The target was a PTS EIIB type-2 domain-containing protein from the Terrabacteria group: MSQTILVACGTGVATSTHVATALTARLKERGLAVQTKQCRVQDITANLAGVSLVVSTAAAPDSLPVPVLSGVPLLTGIGADDLVDSAESILREKS

The starting binder was this nanobody, numbered sequentially along its chain: DVQLQASGGGSVQAGGSLRLSCVASQNVSSFQLMGWYRQVPGSQRERVALIIGGEIEYAGSVEGRFTISRDNAKNSIYLQMNNLKPEDSAVYYCRAISSRLYWGQGTQVTVSS

The two are predicted to dock like this:
């Protein structure tokens, strides 16, 4: 069964959609089919039901019960492979 | 760059205990996944005990016998291994994930009957 990644941004919907689309495509190349949800950073805690991983382009709340990675590498292109490696490893451990 | 230093391995008789330690060069509070894997020669590394986003998970074969813990003040994670069995013999590796993936060097655990 596919897992859900919550993509959170402090900016508009276009940024969240870009990160969600890029992450989904990269994980599919790794053999992982995932679903994404999108929200604003301030809404993360209200949207955690069924979420395996949060990827946020802005500072997320501390001590979430779900792992959190920065999505910034998918915006800049710097460190994107490391981000996808980390996301893949976390998702495979939780499955 | 983060470095992980694992220690505490050794030889014990079946039924004995060992405590593994993994010291990080940076704050362990930033790790989103951390814990222990083990490997027997010729096999893939297998999960032993993990802390993932604040939740603790154990492999079924070690649940009830092993306890993972974190000490943020000492930048360390621990694996308390009780009631050890010969099948627990392996090289134990600590792992952490933050912005990148990190592995420690292995520490050998040998349990004789």
């Amino acid at each position: 069964m596919s897992q859900t990644i919550l993509v959170a941004c402090g900016t508009g919907v276009a940024t969240s959609t870009h990160v969600a689309t890029a992450l989904t495509a990269r994980l599919k190349e790794r053999g992982l089919a995932v679903q994404t949800k999108q929200c604003r950073v301030q809404d993360i805690t209200a949207n955690l039901a069924g979420v395996s991983l949060v990827v946020s382009t802005a500072a997320a709340p501390d001590s979430l019960p779900v792992p959190v990675l920065s999505g910034v590498p998918l915006l800049t292109g710097i460190g994107a492979d490391d981000l996808v490696d980390s996301a893949e490893s976390i998702l495979r451990e939780k499955s | 760059d983060v470095q992980l230093q694992a220690s505490g391995g050794g030889s014990v008789q079946a039924g004995g205990s060992l405590r593994l330690s993994c010291v990080a060069s940076q704050n362990v509070s930033s790790f989103q996944l951390m814990g222990w894997y083990r490997q027997v020669p010729g096999s893939q590394r297998e999960r032993v005990a993990l802390i993932i986003g604040g939740e603790i998970e154990y492999a079924g074969s070690v649940e009830g016998r092993f306890t993972i813990s974190r000490d943020n003040a000492k930048n360390s994670i621990y694996l308390q291994m009780n009631n050890l069995k010969p099948e627990d013999s392996a090289v134990y590796y600590c792992r952490a994930i933050s912005s990148r993936l990190y592995w420690g060097q292995g520490t050998q655990v040998t349990v004789s009957s």

All structures, and every verdict on whether binding rose, fell or held, were computed rather than measured.

## Step 1: Gln32 and Leu101

In the models, methionine in place of the binder's Gln32, with valine in place of Leu101, appeared to compromise binding severely. Gln32, in CDR1, had rested against the target's Pro67 and Val68 and hydrogen-bonded to the Val68 backbone. Leu101, in CDR3, had leaned on target Asp85 and Ser86. The variant could not be placed reliably on the target, and neither replacement could be blamed alone.

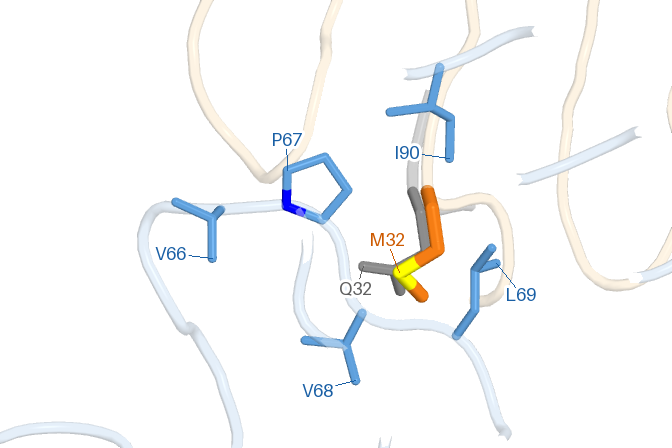
Methionine in place of Gln32, with the old side chain gray, the new one orange, and target residues including Pro67 and Val68 blue. Dashes in these pictures mark polar contacts in a single prediction; a bond that most other predictions lack is treated as absent in the text.

## Step 2: Gln32

Phenylalanine in place of Gln32 sharply reduced predicted affinity. No trustworthy complex emerged, but a phenyl ring cannot hydrogen-bond as glutamine's amide does, so losing the link to target Val68 was a plausible cause.

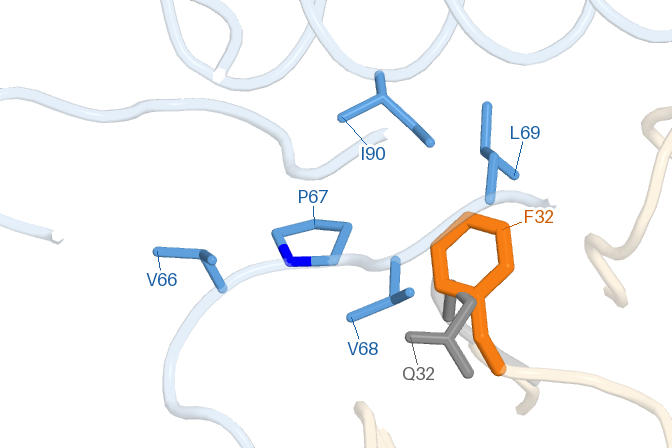
Phenylalanine in place of Gln32, near target Pro67 and Val68.

## Step 3: Ile52 and Arg100

The takeaway for serine in place of Ile52 and tyrosine in place of Arg100 was that predicted binding deteriorated badly. Ile52, in CDR2, had touched target Pro67 and Lys94, while Arg100, in CDR3, had formed a salt bridge with target Asp82. The variant's position was too uncertain to interpret, though lost hydrophobic bulk or lost charge could have mattered. The starting design remained the parent sequence.

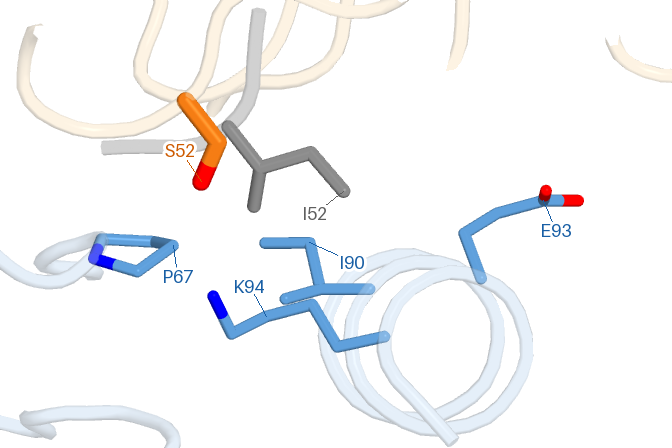
Serine in place of Ile52, near target Pro67, Glu93 and Lys94.

## Step 4: Ser99 and Arg100

Basically, asparagine in place of Ser99 and lysine in place of Arg100 pushed predicted binding strongly upward. Ser99 had only grazed the target. Asn99 reached the target's strand, hydrogen-bonding to the Ser70 backbone, and made backbone hydrogen bonds with Leu83 and Ser86 on its helix. Lys100 still touched target Asp82, without the salt bridge, and the backbones of binder Lys100 and Ser98 both bonded to target Ser86.

This network probably seated CDR3 more firmly, although the two contributions could not be separated. Both replacements entered the parent sequence.

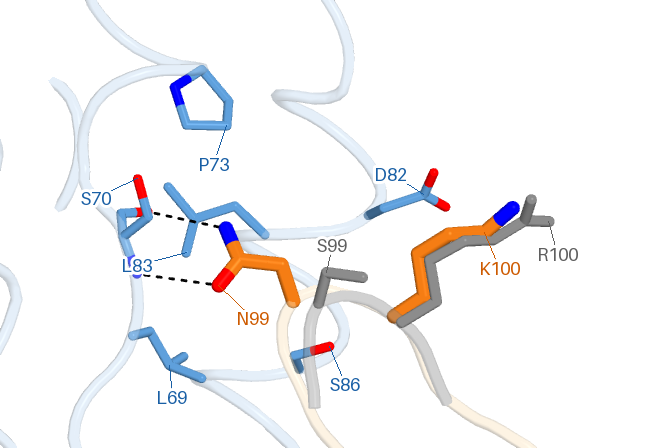
Asparagine in place of Ser99 and lysine in place of Arg100, near target Ser70, Asp82, Leu83 and Ser86.

## Step 5: Glu57 and Leu101

With arginine in place of Glu57 and threonine in place of Leu101, interaction with the target was predicted to be favored. Glu57, in CDR2, had hovered near the target's similarly negative Glu93. Arg57 hydrogen-bonded to the backbones of target Glu93 and Lys94, lying against that lysine despite their shared positive charge. Thr101 traded leucine's packing for a hydrogen bond to target Ser86. Either replacement might have helped, and both were carried forward.

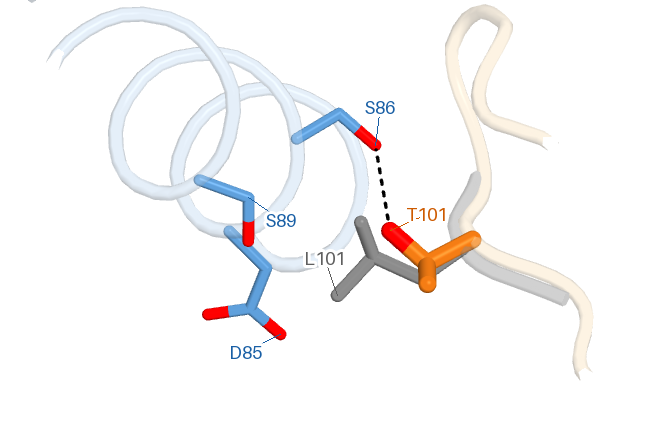
Threonine in place of Leu101, near target Asp85, Ser86 and Ser89.

## Step 6: Gln32 and Thr101

Between the parent sequence and a variant with valine in place of Gln32 and histidine in place of Thr101, the better predicted binder was the parent, by far. Val32 extended its packing to target Leu69 and Ile90 but lacked the hydrogen bond to Val68. His101 bonded to target Ser89 and the backbones of Asp85 and Ser86, while binder Asn99 lost its bond to target Leu83. The new contacts apparently did not repay the lost ones.

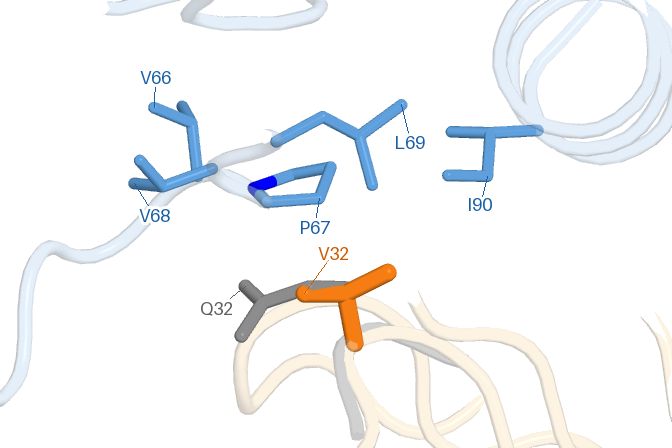
Valine in place of Gln32, near target Pro67, Val68, Leu69 and Ile90.

## Step 7: Gln32

By the calculations, tyrosine in place of Gln32 appeared to weaken binding greatly. Tyr32 touched only target Pro67, and binder Ile52 lost its own contact with that proline. Despite its hydroxyl, tyrosine made no bond to target Val68, suggesting that glutamine's shape and reach mattered along with its polarity.

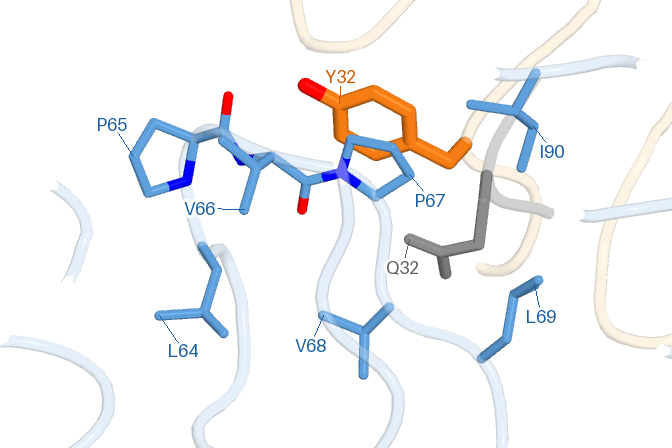
Tyrosine in place of Gln32, near target Val66, Pro67 and Val68.

## Step 8: Ile52

Phenylalanine in place of Ile52 reduced computed affinity. In the parent sequence, isoleucine had nestled among target Pro67, Glu93 and Lys94, whereas the ring met only Lys94. Both side chains are hydrophobic, so the difference probably lay in fit.

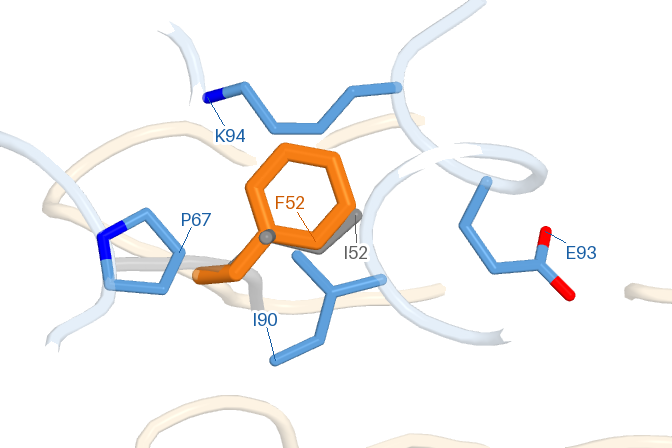
Phenylalanine in place of Ile52, near target Pro67, Glu93 and Lys94.

## Step 9: Leu50 and Arg57

For glutamine in place of Leu50 and lysine in place of Arg57, the upshot was that modelled binding deteriorated. Leu50, in CDR2, had pressed against target Glu93, which Gln50 scarcely reached. Lys57 kept the hydrogen bonds to the target's backbone but no longer lay against its Lys94. Looser packing at either position could have explained the decline.

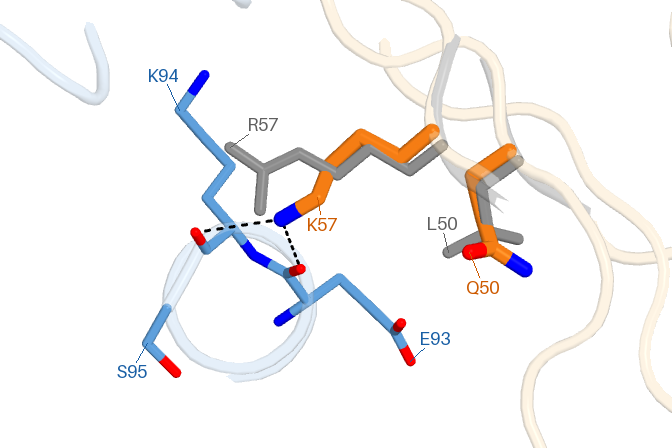
Glutamine in place of Leu50 and lysine in place of Arg57, near target Glu93, Lys94 and Ser95.

## Step 10: Ile97

Put simply, aspartate in place of Ile97 drove predicted binding steeply downward. This CDR3 isoleucine had covered Ser86 and Ile90 on the target's helix. The variant gave no dependable structure, but burying a charge against a hydrophobic side chain, on an already acidic helix, was likely costly.

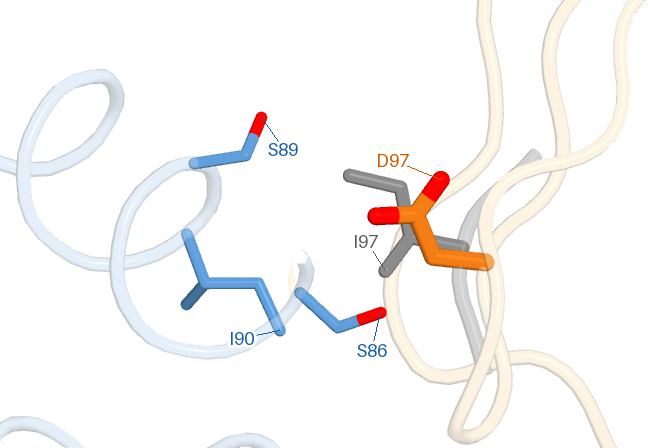
Aspartate in place of Ile97, near target Ser86, Ser89 and Ile90.

## Step 11: Arg57 and Asn99

With lysine in place of Arg57 and serine in place of Asn99, the interaction was expected to be disfavored. Lys57 again gave up packing against target Lys94. Restoring serine removed the bonds from position 99 to target Ser70, Leu83 and Ser86, and binder Ser98 and Thr101 also lost bonds to that Ser86. This hinted that Asn99 organized its neighbors, though its effect was not isolated.

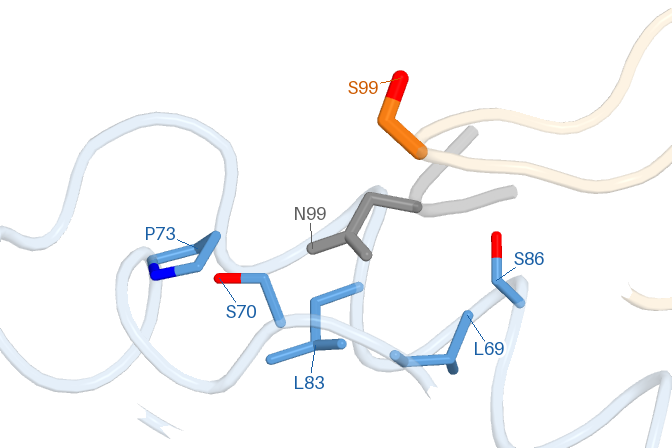
Serine in place of Asn99, near target Ser70, Leu83 and Ser86.

## Step 12: Ile97 and Asn99

Set against a variant with asparagine in place of Ile97 and phenylalanine in place of Asn99, the parent sequence was much the better predicted binder. No convincing bound arrangement was found for the variant. It put a polar group at a hydrophobic contact and a bulky ring at a hydrogen-bonding site, and either mismatch might have sufficed.

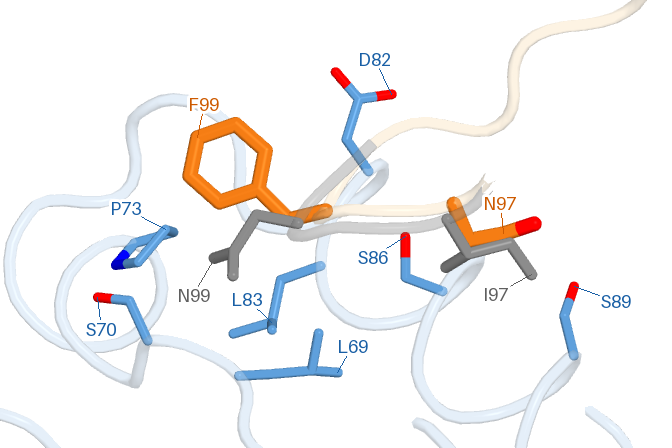
Asparagine in place of Ile97 and phenylalanine in place of Asn99, near target Ser70, Leu83 and Ser86.

## Step 13: Leu50 and Ser98

According to the models, isoleucine in place of Leu50 with threonine in place of Ser98 appeared roughly neutral. Ile50 preserved the contact with target Glu93, while Thr98 lost the backbone bond to target Ser86. Target Ile90 exchanged binder Leu33 for Ile52, which drew away from target Glu93. These shifts seemed to cost little overall, and the parent sequence stayed unchanged.

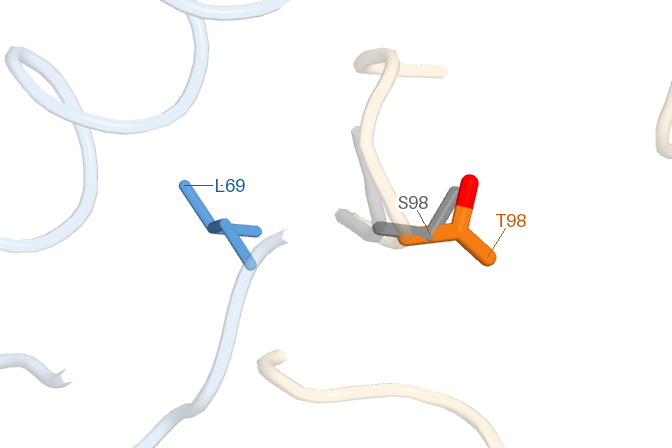
Threonine in place of Ser98, near target Leu69.

## Step 14: Gly53

Alanine in place of Gly53 enhanced predicted affinity. This CDR2 glycine had merely brushed the target's loop from Leu64 to Pro67, whereas alanine settled against its Val66 and Pro67. The added methyl probably filled a small hydrophobic gap, and the replacement joined the parent sequence.

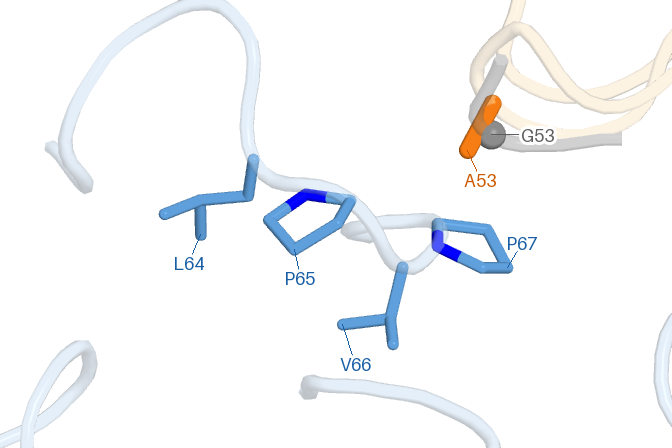
Alanine in place of Gly53, near target Leu64, Pro65, Val66 and Pro67.

## Step 15: Met34 and Ser98

The takeaway for leucine in place of Met34 and glycine in place of Ser98 was that computed binding held about steady. Neither residue at CDR1 position 34 made lasting contact with the target. Gly98 kept the bond to target Ser86, which came from the backbone and needed no side chain. Neither replacement was kept.

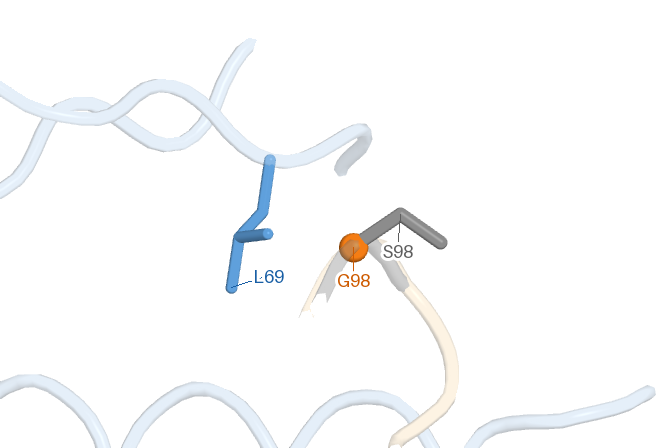
Glycine in place of Ser98, near target Leu69.

## Step 16: Leu33

In short, phenylalanine in place of Leu33 pushed predicted binding downward. The CDR1 ring still touched target Ile90 and Glu93, and binder Ala53 gained contact with target Pro65. However, binder Gln32 and Ile52 lost packing against target Val68 and Glu93, respectively. The larger side chain may have crowded its neighbors, and it was dropped.

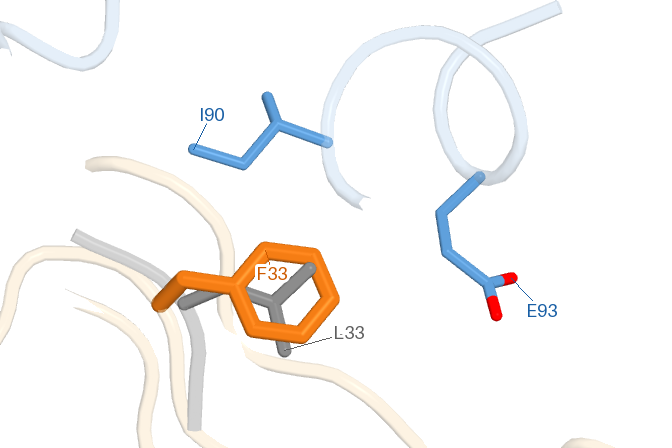
Phenylalanine in place of Leu33, near target Ile90 and Glu93.

## What the target wanted

The best design came from step 14, carried Ala53, Arg57, Asn99, Lys100 and Thr101, and was predicted to bind far better than the start: DVQLQASGGGSVQAGGSLRLSCVASQNVSSFQLMGWYRQVPGSQRERVALIIAGEIRYAGSVEGRFTISRDNAKNSIYLQMNNLKPEDSAVYYCRAISNKTYWGQGTQVTVSS

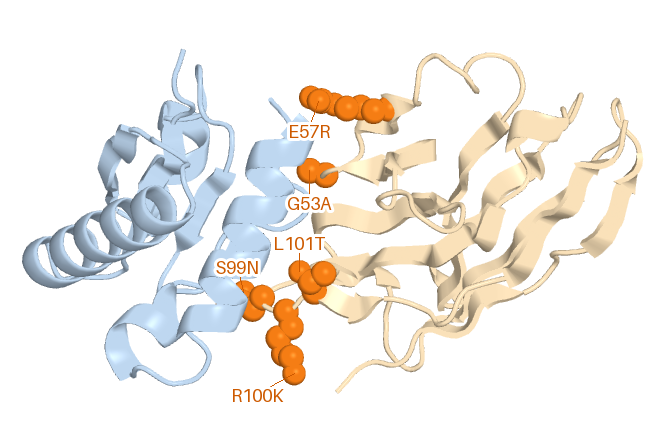
The final complex, with the target pale blue, the binder pale orange and side chains that differ from the start as orange spheres.

Along the target's loop and strand, the predictions favored glutamine at binder position 32 to bond with the target's Val68 backbone, with compact hydrophobic Ile52 and Ala53 against its Pro67. Over the target's Ile90, they favored aliphatic Leu33 and Ile97.

In the confidently modelled final interface, target Glu93 received salt bridges from binder Arg47 and Arg95 and a hydrogen bond from Tyr37, none of which was varied. Beside it, the favored designs had leucine or isoleucine at binder position 50 and arginine at 57. In CDR3, they had Asn99 and Thr101 in a hydrogen-bond network spanning target Ser70, Leu83 and Ser86, with Lys100 against target Asp82. Binder positions 34 and 98 seemed tolerant.

The predictions argued against replacing the binder's Gln32, putting aromatic rings at 33 or 52, or making position 97 charged or polar.